Designing an antibody Fv against a polyketide cyclase

Our target is a polyketide cyclase from the Terrabacteria group.

Target sequence: MIHVEVRIDIERPAGELFAYLEDAENNTSWLKGMRSARWTSPRPIAVGSTYEQRSHFLGRDIQTSFEVTRLEPGRLVTIESREGSSFPITVTRQVEPDGEGRSRVTEIVDGDASGFYSLATPLLRRMVKRNIQRDYGTLKRLLEG

Starting Fv, numbered sequentially along each chain: VH: QVQLQESGPGLVAPSQSLSITCTVSGFSLTSYAVNWVRQPPGKGLEWLGMIWYGGSTGYNSALKSRLSISKDNSKSQVFLKMNSLHTDDTARYYCARMRRHAFDYWGQGTTVTVSS VL: DIVLTQSPASLSASVGETVTITCRASGNVGFNLAWYQQKQGKSPQLLVYYVDQLADGVPSRFSGSGSGTQYSLKINSLQPDDFGSYYCQHGSFRSSTFGGGTKLEIK

Co-folded model of the target and the binder:
Amino acid sequence: MIHVEVRIDIERPAGELFAYLEDAENNTSWLKGMRSARWTSPRPIAVGSTYEQRSHFLGRDIQTSFEVTRLEPGRLVTIESREGSSFPITVTRQVEPDGEGRSRVTEIVDGDASGFYSLATPLLRRMVKRNIQRDYGTLKRLLEG
Amino acid sequence: QVQLQESGPGLVAPSQSLSITCTVSGFSLTSYAVNWVRQPPGKGLEWLGMIWYGGSTGYNSALKSRLSISKDNSKSQVFLKMNSLHTDDTARYYCARMRRHAFDYWGQGTTVTVSS
Amino acid sequence: DIVLTQSPASLSASVGETVTITCRASGNVGFNLAWYQQKQGKSPQLLVYYVDQLADGVPSRFSGSGSGTQYSLKINSLQPDDFGSYYCQHGSFRSSTFGGGTKLEIK
């Protein structure tokens, strides 16, 4: 229903950047409204790993149970919502080297949240995209500072 | 089950170098960052530096020229080296596991005295 | 570099009282603010991470709050075992810093 794609360049080597991004417990440091995130499976992080998160967006509290469904170490991770989450959502984060000491992050979000918010799909898509762009701006400042 | 243990020289002369080893168990150094913190007698905590699970390091800017942190993932060891010691470097030295940018498990610390 | 200023430097309180310790940051530290308890002769122990999340095993009479540059640790119904030193801490990607500490003495 909703598909959003955002890209940003961050002045960090890809491996270092990816290692930070793949650990969902870091999410509260850079995602606005992220109240908690906790791995419910043992480390190391792998396909089949699970975590719970609580967040707040557009006036609503969101509970999501995520599972890692795809992992390419140093490059790509996909997480998918499990049964019991507030709405279906899939997130893919890709990291590519983009010159000396610099990387490009691509975030792809697919979600079915229009009924949860009672919002028209185009409006919700725009709000989600703006939110993701702001959050990656925070991440860039955090990692580059 | 999670444990960290510091091992250091105890007594060191000024101008010499300090080497401390942090041996960890119950977790992998490939999954968690480790930080070094010291506490001079009767004083507060001072952060020294860190090593991330991917090997990236950070250091206290005031001490950076004298510090080096490295690790051996297969031996579950993190190493702190500090050069050009002064008597002001006398302290209890801790290593600590980082999770969520906070230090959730600490070693018991090892006391290092810098004295002629 | 971020500097954390704790206040008060020391305080005395009676069992059963409620106390508040503050931590002021020289710049915006967001959610990356934690609190530790250190009893005399012991290693520090994590109380609160991400401003207001209790570490495992920490009693609910401890609570953290704050945003931006102003943060607090509150201890309700002070117990004899709560005396010691308290530190706030900020962690970024490549650096960390501690506040100067607050010594809590029980009357």

Every structure and binding effect described here comes from computation, not from measurement.

We begin with light-chain Q to M at position 53, in CDR-L2, and predicted binding is about the same. The glutamine only grazes the target's R35, S36 and R54, while the methionine rests against its R38. Elsewhere, gains and losses may cancel: heavy-chain Y53, for instance, picks up a hydrogen bond to target D23, but heavy-chain H101 loses its hold on target Y20. The starting design remains the parent sequence, the best so far and the one we build on.

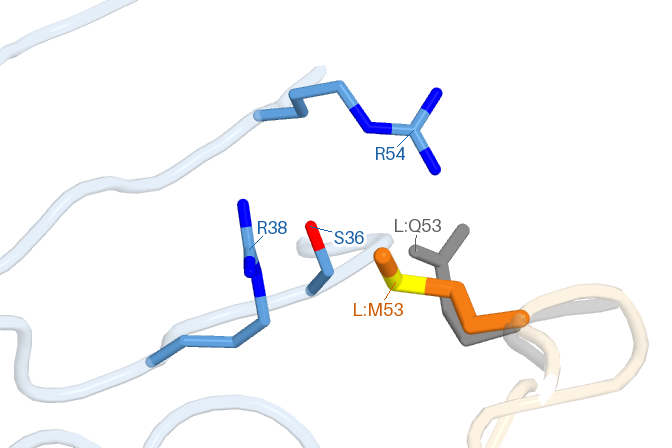
Light-chain Q to M at position 53 is shown with target S36, R38 and R54, with the old side chain gray, the new one orange and target residues blue. Here and below, any dashes link polar atoms that lie close in one sampled model; the text goes by what most predictions agree on, which may be fewer bonds.

Round two pairs light-chain N to Y at position 32, in CDR-L1, with light-chain R to K at position 94, in CDR-L3. This variant is predicted to bind far more weakly. In the parent sequence, N32 lies against target S29, and R94 touches target R12 and forms a salt bridge with target E16. The variant cannot be placed reliably on the target, so its contacts are unknown. A tyrosine ring may be too bulky beside S29, but we cannot separate the substitutions, and we keep neither.

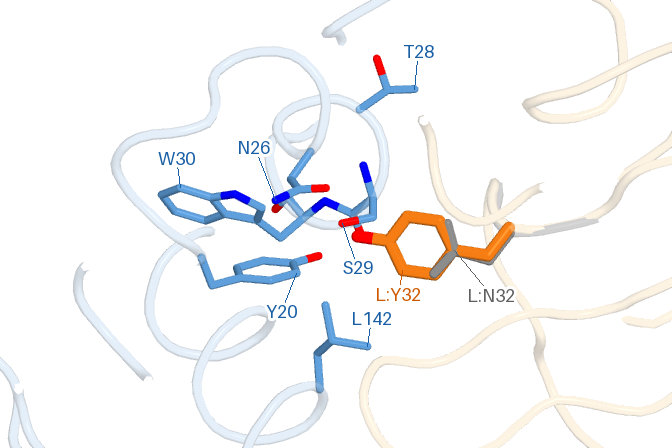
Light-chain N to Y at position 32 appears among target Y20, N26, T28, S29, W30 and L142.

Round three combines heavy-chain G to S at position 54, in CDR-H2, with light-chain N to D at position 32 and R to N at position 94. The result is predicted to bind more tightly. Where light-chain N32 simply leans on target S29, the aspartate hydrogen-bonds to the S29 backbone and to target T28. A carboxylate is a good acceptor, which plausibly suits this polar helical patch. Heavy-chain S54 brushes target E16 and A19, where glycine has no steady contact. Light-chain N94 gives up the salt bridge to target E16 but also removes a positive charge from beside target R12. No one substitution can claim the gain, and all three enter the parent sequence.

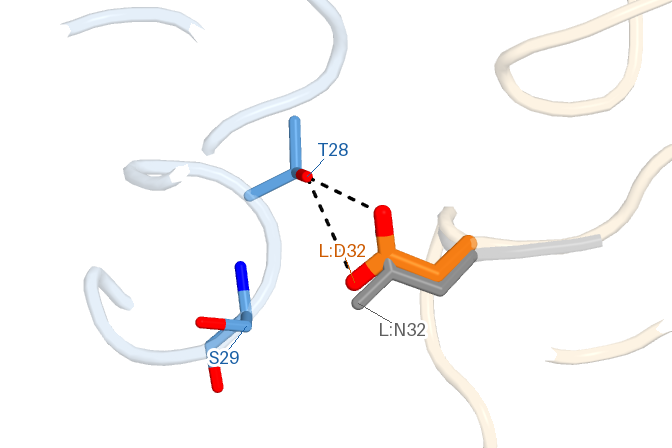
Light-chain N to D at position 32 is drawn beside target T28 and S29.

Next come heavy-chain Y to T at position 32, in CDR-H1, heavy-chain R to G at position 100, in CDR-H3, and light-chain Y to F at position 50, in CDR-L2. With these, the Fv is predicted to bind much more weakly. No dependable complex emerges, but we can see what is at stake. Heavy-chain Y32 lies against target R43, heavy-chain R100 forms a salt bridge with target E25, and light-chain Y50 hydrogen-bonds to the target backbone at E25 and A37. Removing a ring, a charge and a hydroxyl together probably strips away too much. The parent sequence stands.

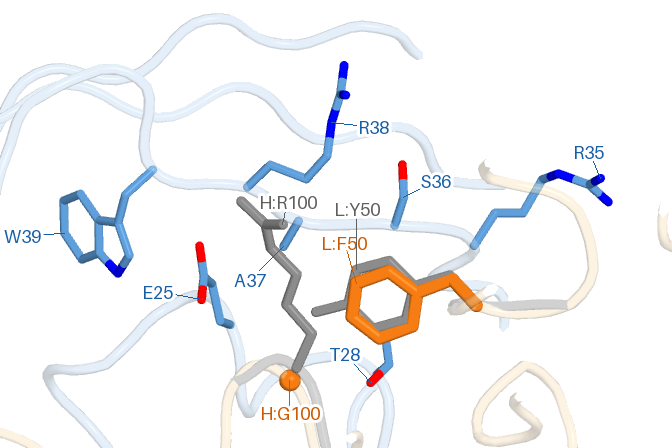
Light-chain Y to F at position 50 and heavy-chain R to G at position 100 are shown with target E25, T28 and R35 through W39.

Round five changes heavy-chain R to K at position 99 and H to Y at position 101, both in CDR-H3. The pair is predicted to bind far more weakly. In the parent sequence, R99 pairs its charge with target E25, and H101 hydrogen-bonds to target Y20 and N26. Lysine keeps the charge but lacks arginine's broad, flat head, and tyrosine puts its polar group farther out than histidine does. Either could spoil the fit, though the variant's position is too uncertain to tell. Both are dropped.

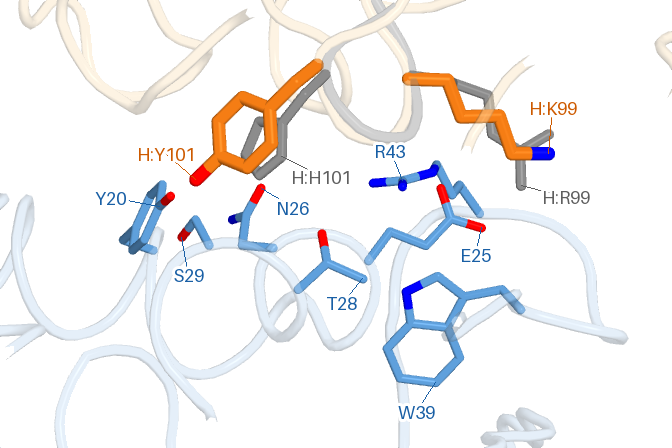
Heavy-chain R to K at position 99 and H to Y at position 101 appear with target residues including Y20, E25, N26 and R43.

Round six takes heavy-chain R to K at position 99 with heavy-chain S to G at position 31, in CDR-H1. This Fv, too, is predicted to bind much more weakly, and it has no trustworthy modelled arrangement. S31 ordinarily touches target R43 and hydrogen-bonds to it through its own backbone. Glycine could keep that bond but might loosen the loop. Suspicion falls on the lysine shared with the previous round, although it is never tested alone. We stay with the parent sequence.

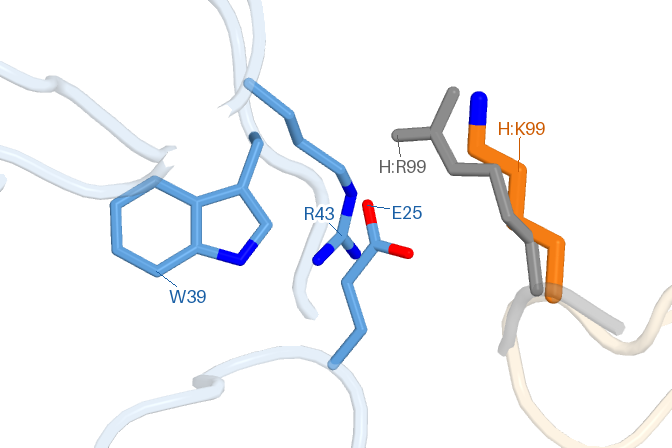
Heavy-chain R to K at position 99 is drawn with target E25, W39 and R43.

In round seven, light-chain Q to M at position 53 returns on the current parent sequence. Now the variant is predicted to bind more tightly. Glutamine only skims target R38 and R54, whereas methionine settles against R38, probably along the nonpolar stretch of that side chain. The same contact forms in round one, but here nothing is lost elsewhere, which suggests that its value depends on the rest of the binder. We carry M53 forward.

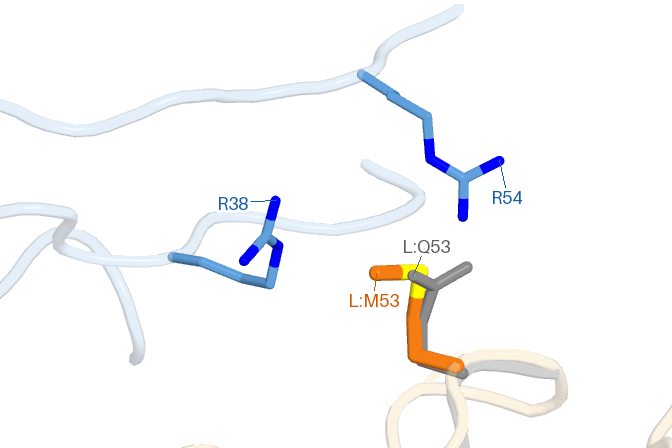
Light-chain Q to M at position 53 is shown beside target R38 and R54.

Round eight is light-chain F to V at position 93, in CDR-L3, and the valine version is predicted to bind far more weakly. The phenylalanine nestles among target R12, Y20, L142 and L143, a largely hydrophobic patch. Valine is also hydrophobic but is probably too short to span it, an inference we cannot check without a reliable structure of the variant. F93 stays.

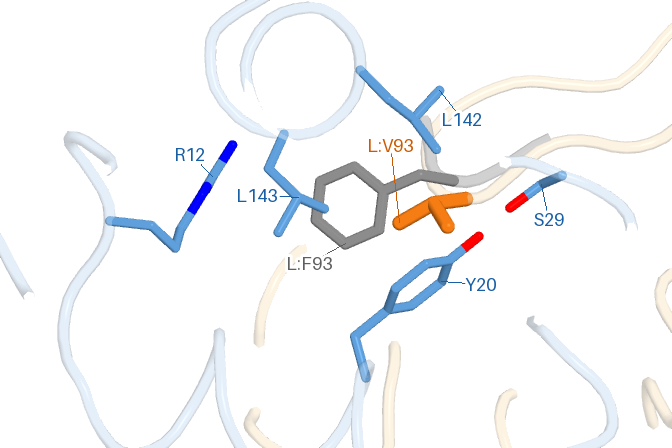
Light-chain F to V at position 93 appears among target R12, Y20, S29, L142 and L143.

In the same loop, round nine makes light-chain S to N at position 92 and N to R at position 94. This design is predicted to bind more tightly. Glancing contacts become closer ones, with N92 against target L142 and R94 against target G145. The restored arginine does not recover its original salt bridge to target E16. Longer side chains may simply reach the target's C-terminal end better, though we cannot divide the credit. Both join the parent sequence.

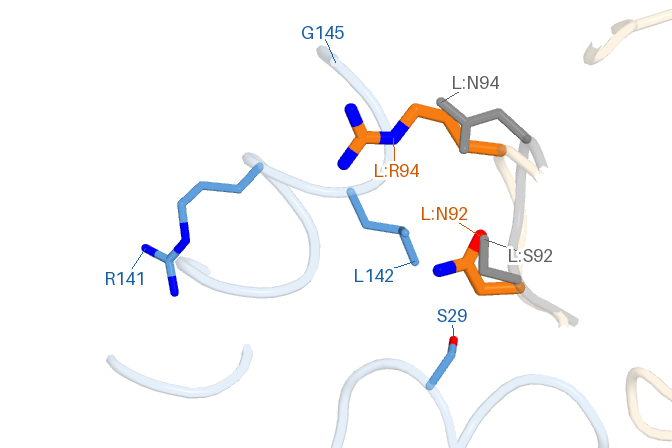
Light-chain S to N at position 92 and N to R at position 94 are drawn with target S29, R141, L142 and G145.

Round ten brings light-chain Y to W at position 50 and N to S at position 92. The variant is predicted to bind much more weakly. Tryptophan touches more of the target and hydrogen-bonds to its T28, but loses tyrosine's bonds to the backbone of E25 and A37. Light-chain Y49 and M53 also come away from target R38, heavy-chain H101 loses its bond to target Y20, and the serine hardly reaches target L142. The larger ring may be disturbing its neighbours, with the serine possibly adding to the cost. Neither is retained.

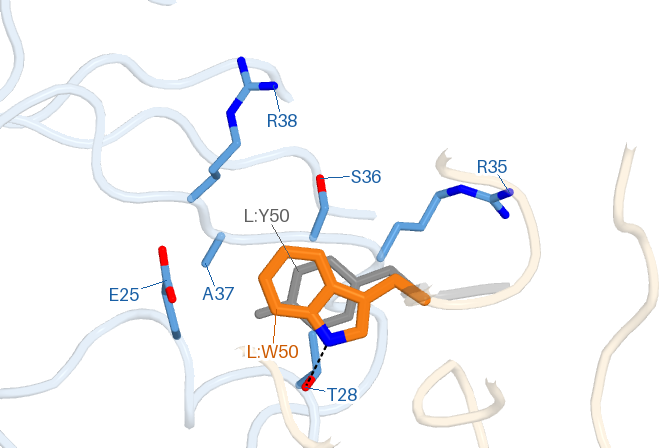
Light-chain Y to W at position 50 is shown with target E25, T28 and R35 through R38.

Round eleven tests light-chain Y to F at position 50 alone, and this Fv is predicted to bind far more weakly. Only a hydroxyl is removed, yet the complex can no longer be modelled with confidence. That points to the hydrogen bonds with the target backbone at E25 and A37 as an important anchor. We keep the tyrosine.

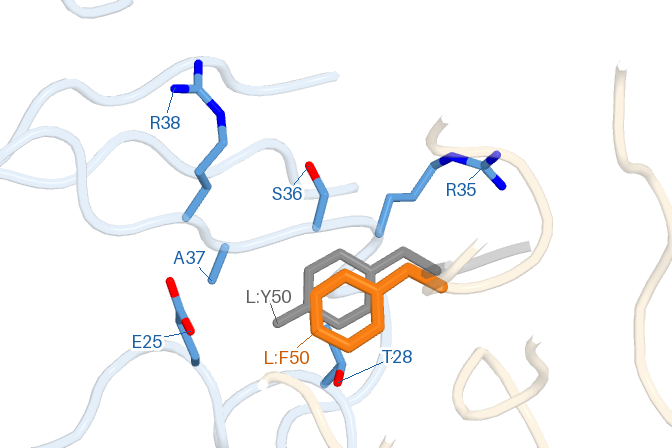
Light-chain Y to F at position 50 appears beside target E25, T28 and R35 through R38.

Round twelve joins heavy-chain H to Y at position 101 with light-chain D to N at position 32. The combination is predicted to bind much more weakly, and its placement is uncertain. Both substitutions alter hydrogen-bonding residues: H101 engages target Y20 and N26, and D32 engages target T28 and S29. The starting design accommodates the asparagine, so the tyrosine is the likelier cause, but this round does not isolate it. The parent sequence is unchanged.

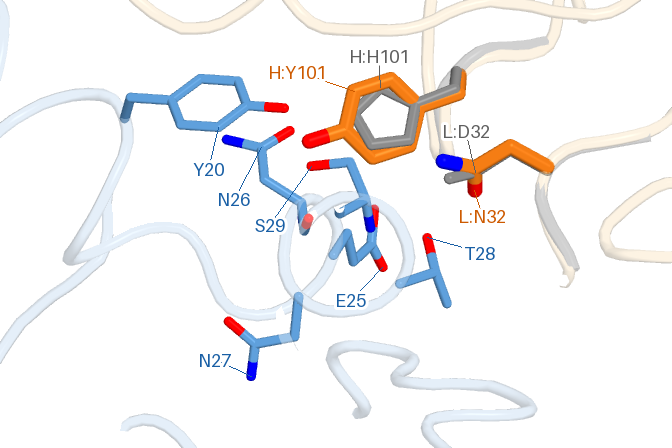
Heavy-chain H to Y at position 101 and light-chain D to N at position 32 are drawn with target Y20 and E25 through S29.

With light-chain Y to I at position 50, in round thirteen, the Fv is predicted to bind far more weakly. Isoleucine offers neither the hydroxyl that reaches the target backbone nor the flat ring that covers target T28, S36 and A37. That is the likely explanation, although we have no credible bound structure to inspect. Y50 remains.

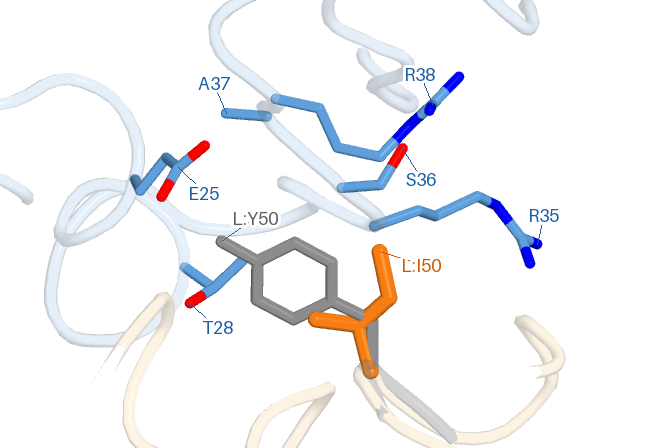
Light-chain Y to I at position 50 is shown among target E25, T28 and R35 through R38.

Round fourteen changes heavy-chain Y to R at position 53, in CDR-H2. The arginine version is predicted to bind much more weakly. Tyrosine lies against target A19 and D23 and hydrogen-bonds to D23 and N26, while arginine bonds only to the A19 backbone. New hydrogen bonds appear elsewhere, but heavy-chain H101 loses those to target Y20 and N26, and light-chain D32 loses its bond to target S29. Even near an acidic residue, a positive charge seems a poor replacement for a well-fitted ring. We discard it.

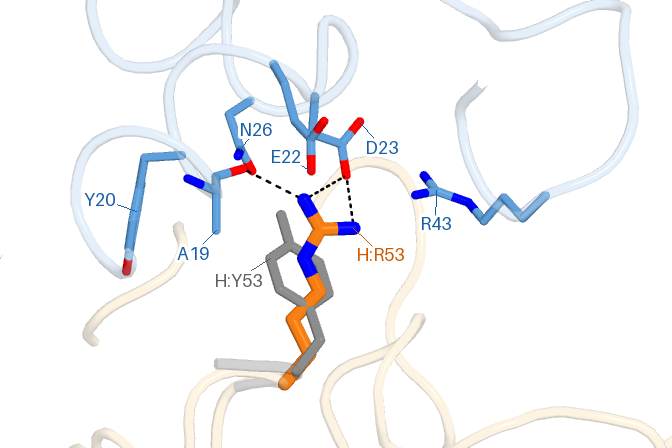
Heavy-chain Y to R at position 53 appears with target A19, Y20, E22, D23, N26 and R43.

The best design is therefore the parent sequence from round nine, which is predicted to bind far more tightly than the start. It carries heavy-chain G to S at position 54, and light-chain N to D at position 32, Q to M at position 53 and S to N at position 92.

Final Fv: VH: QVQLQESGPGLVAPSQSLSITCTVSGFSLTSYAVNWVRQPPGKGLEWLGMIWYSGSTGYNSALKSRLSISKDNSKSQVFLKMNSLHTDDTARYYCARMRRHAFDYWGQGTTVTVSS VL: DIVLTQSPASLSASVGETVTITCRASGNVGFDLAWYQQKQGKSPQLLVYYVDMLADGVPSRFSGSGSGTQYSLKINSLQPDDFGSYYCQHGNFRSSTFGGGTKLEIK

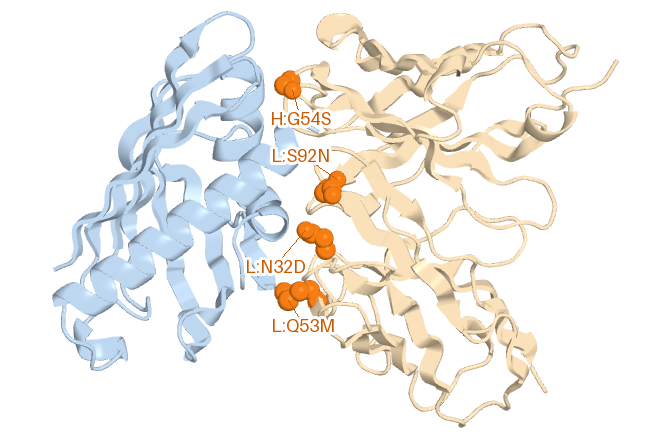
The whole final complex shows the target in pale blue and the binder in pale orange, with side chains that differ from the start as orange spheres.

So what does this target want? On the light chain, the predictions favor tyrosine at position 50, its hydroxyl reaching the target backbone, and a large aromatic at position 93, against target Y20, L142 and L143. In the improved background they also favor methionine at position 53, against target R38. Light-chain D32, N92 and R94 and heavy-chain S54 are supported only in combinations.

On the heavy chain, the predictions favor tyrosine at position 53, beside target D23 and N26. With less direct evidence, they favor arginines at positions 99 and 100 around target E25, and histidine at position 101 between target Y20 and N26. They argue against replacing these aromatic anchors with nonaromatic side chains, and against assuming that a similar residue will do, since even the loss of a hydroxyl can carry a large predicted cost.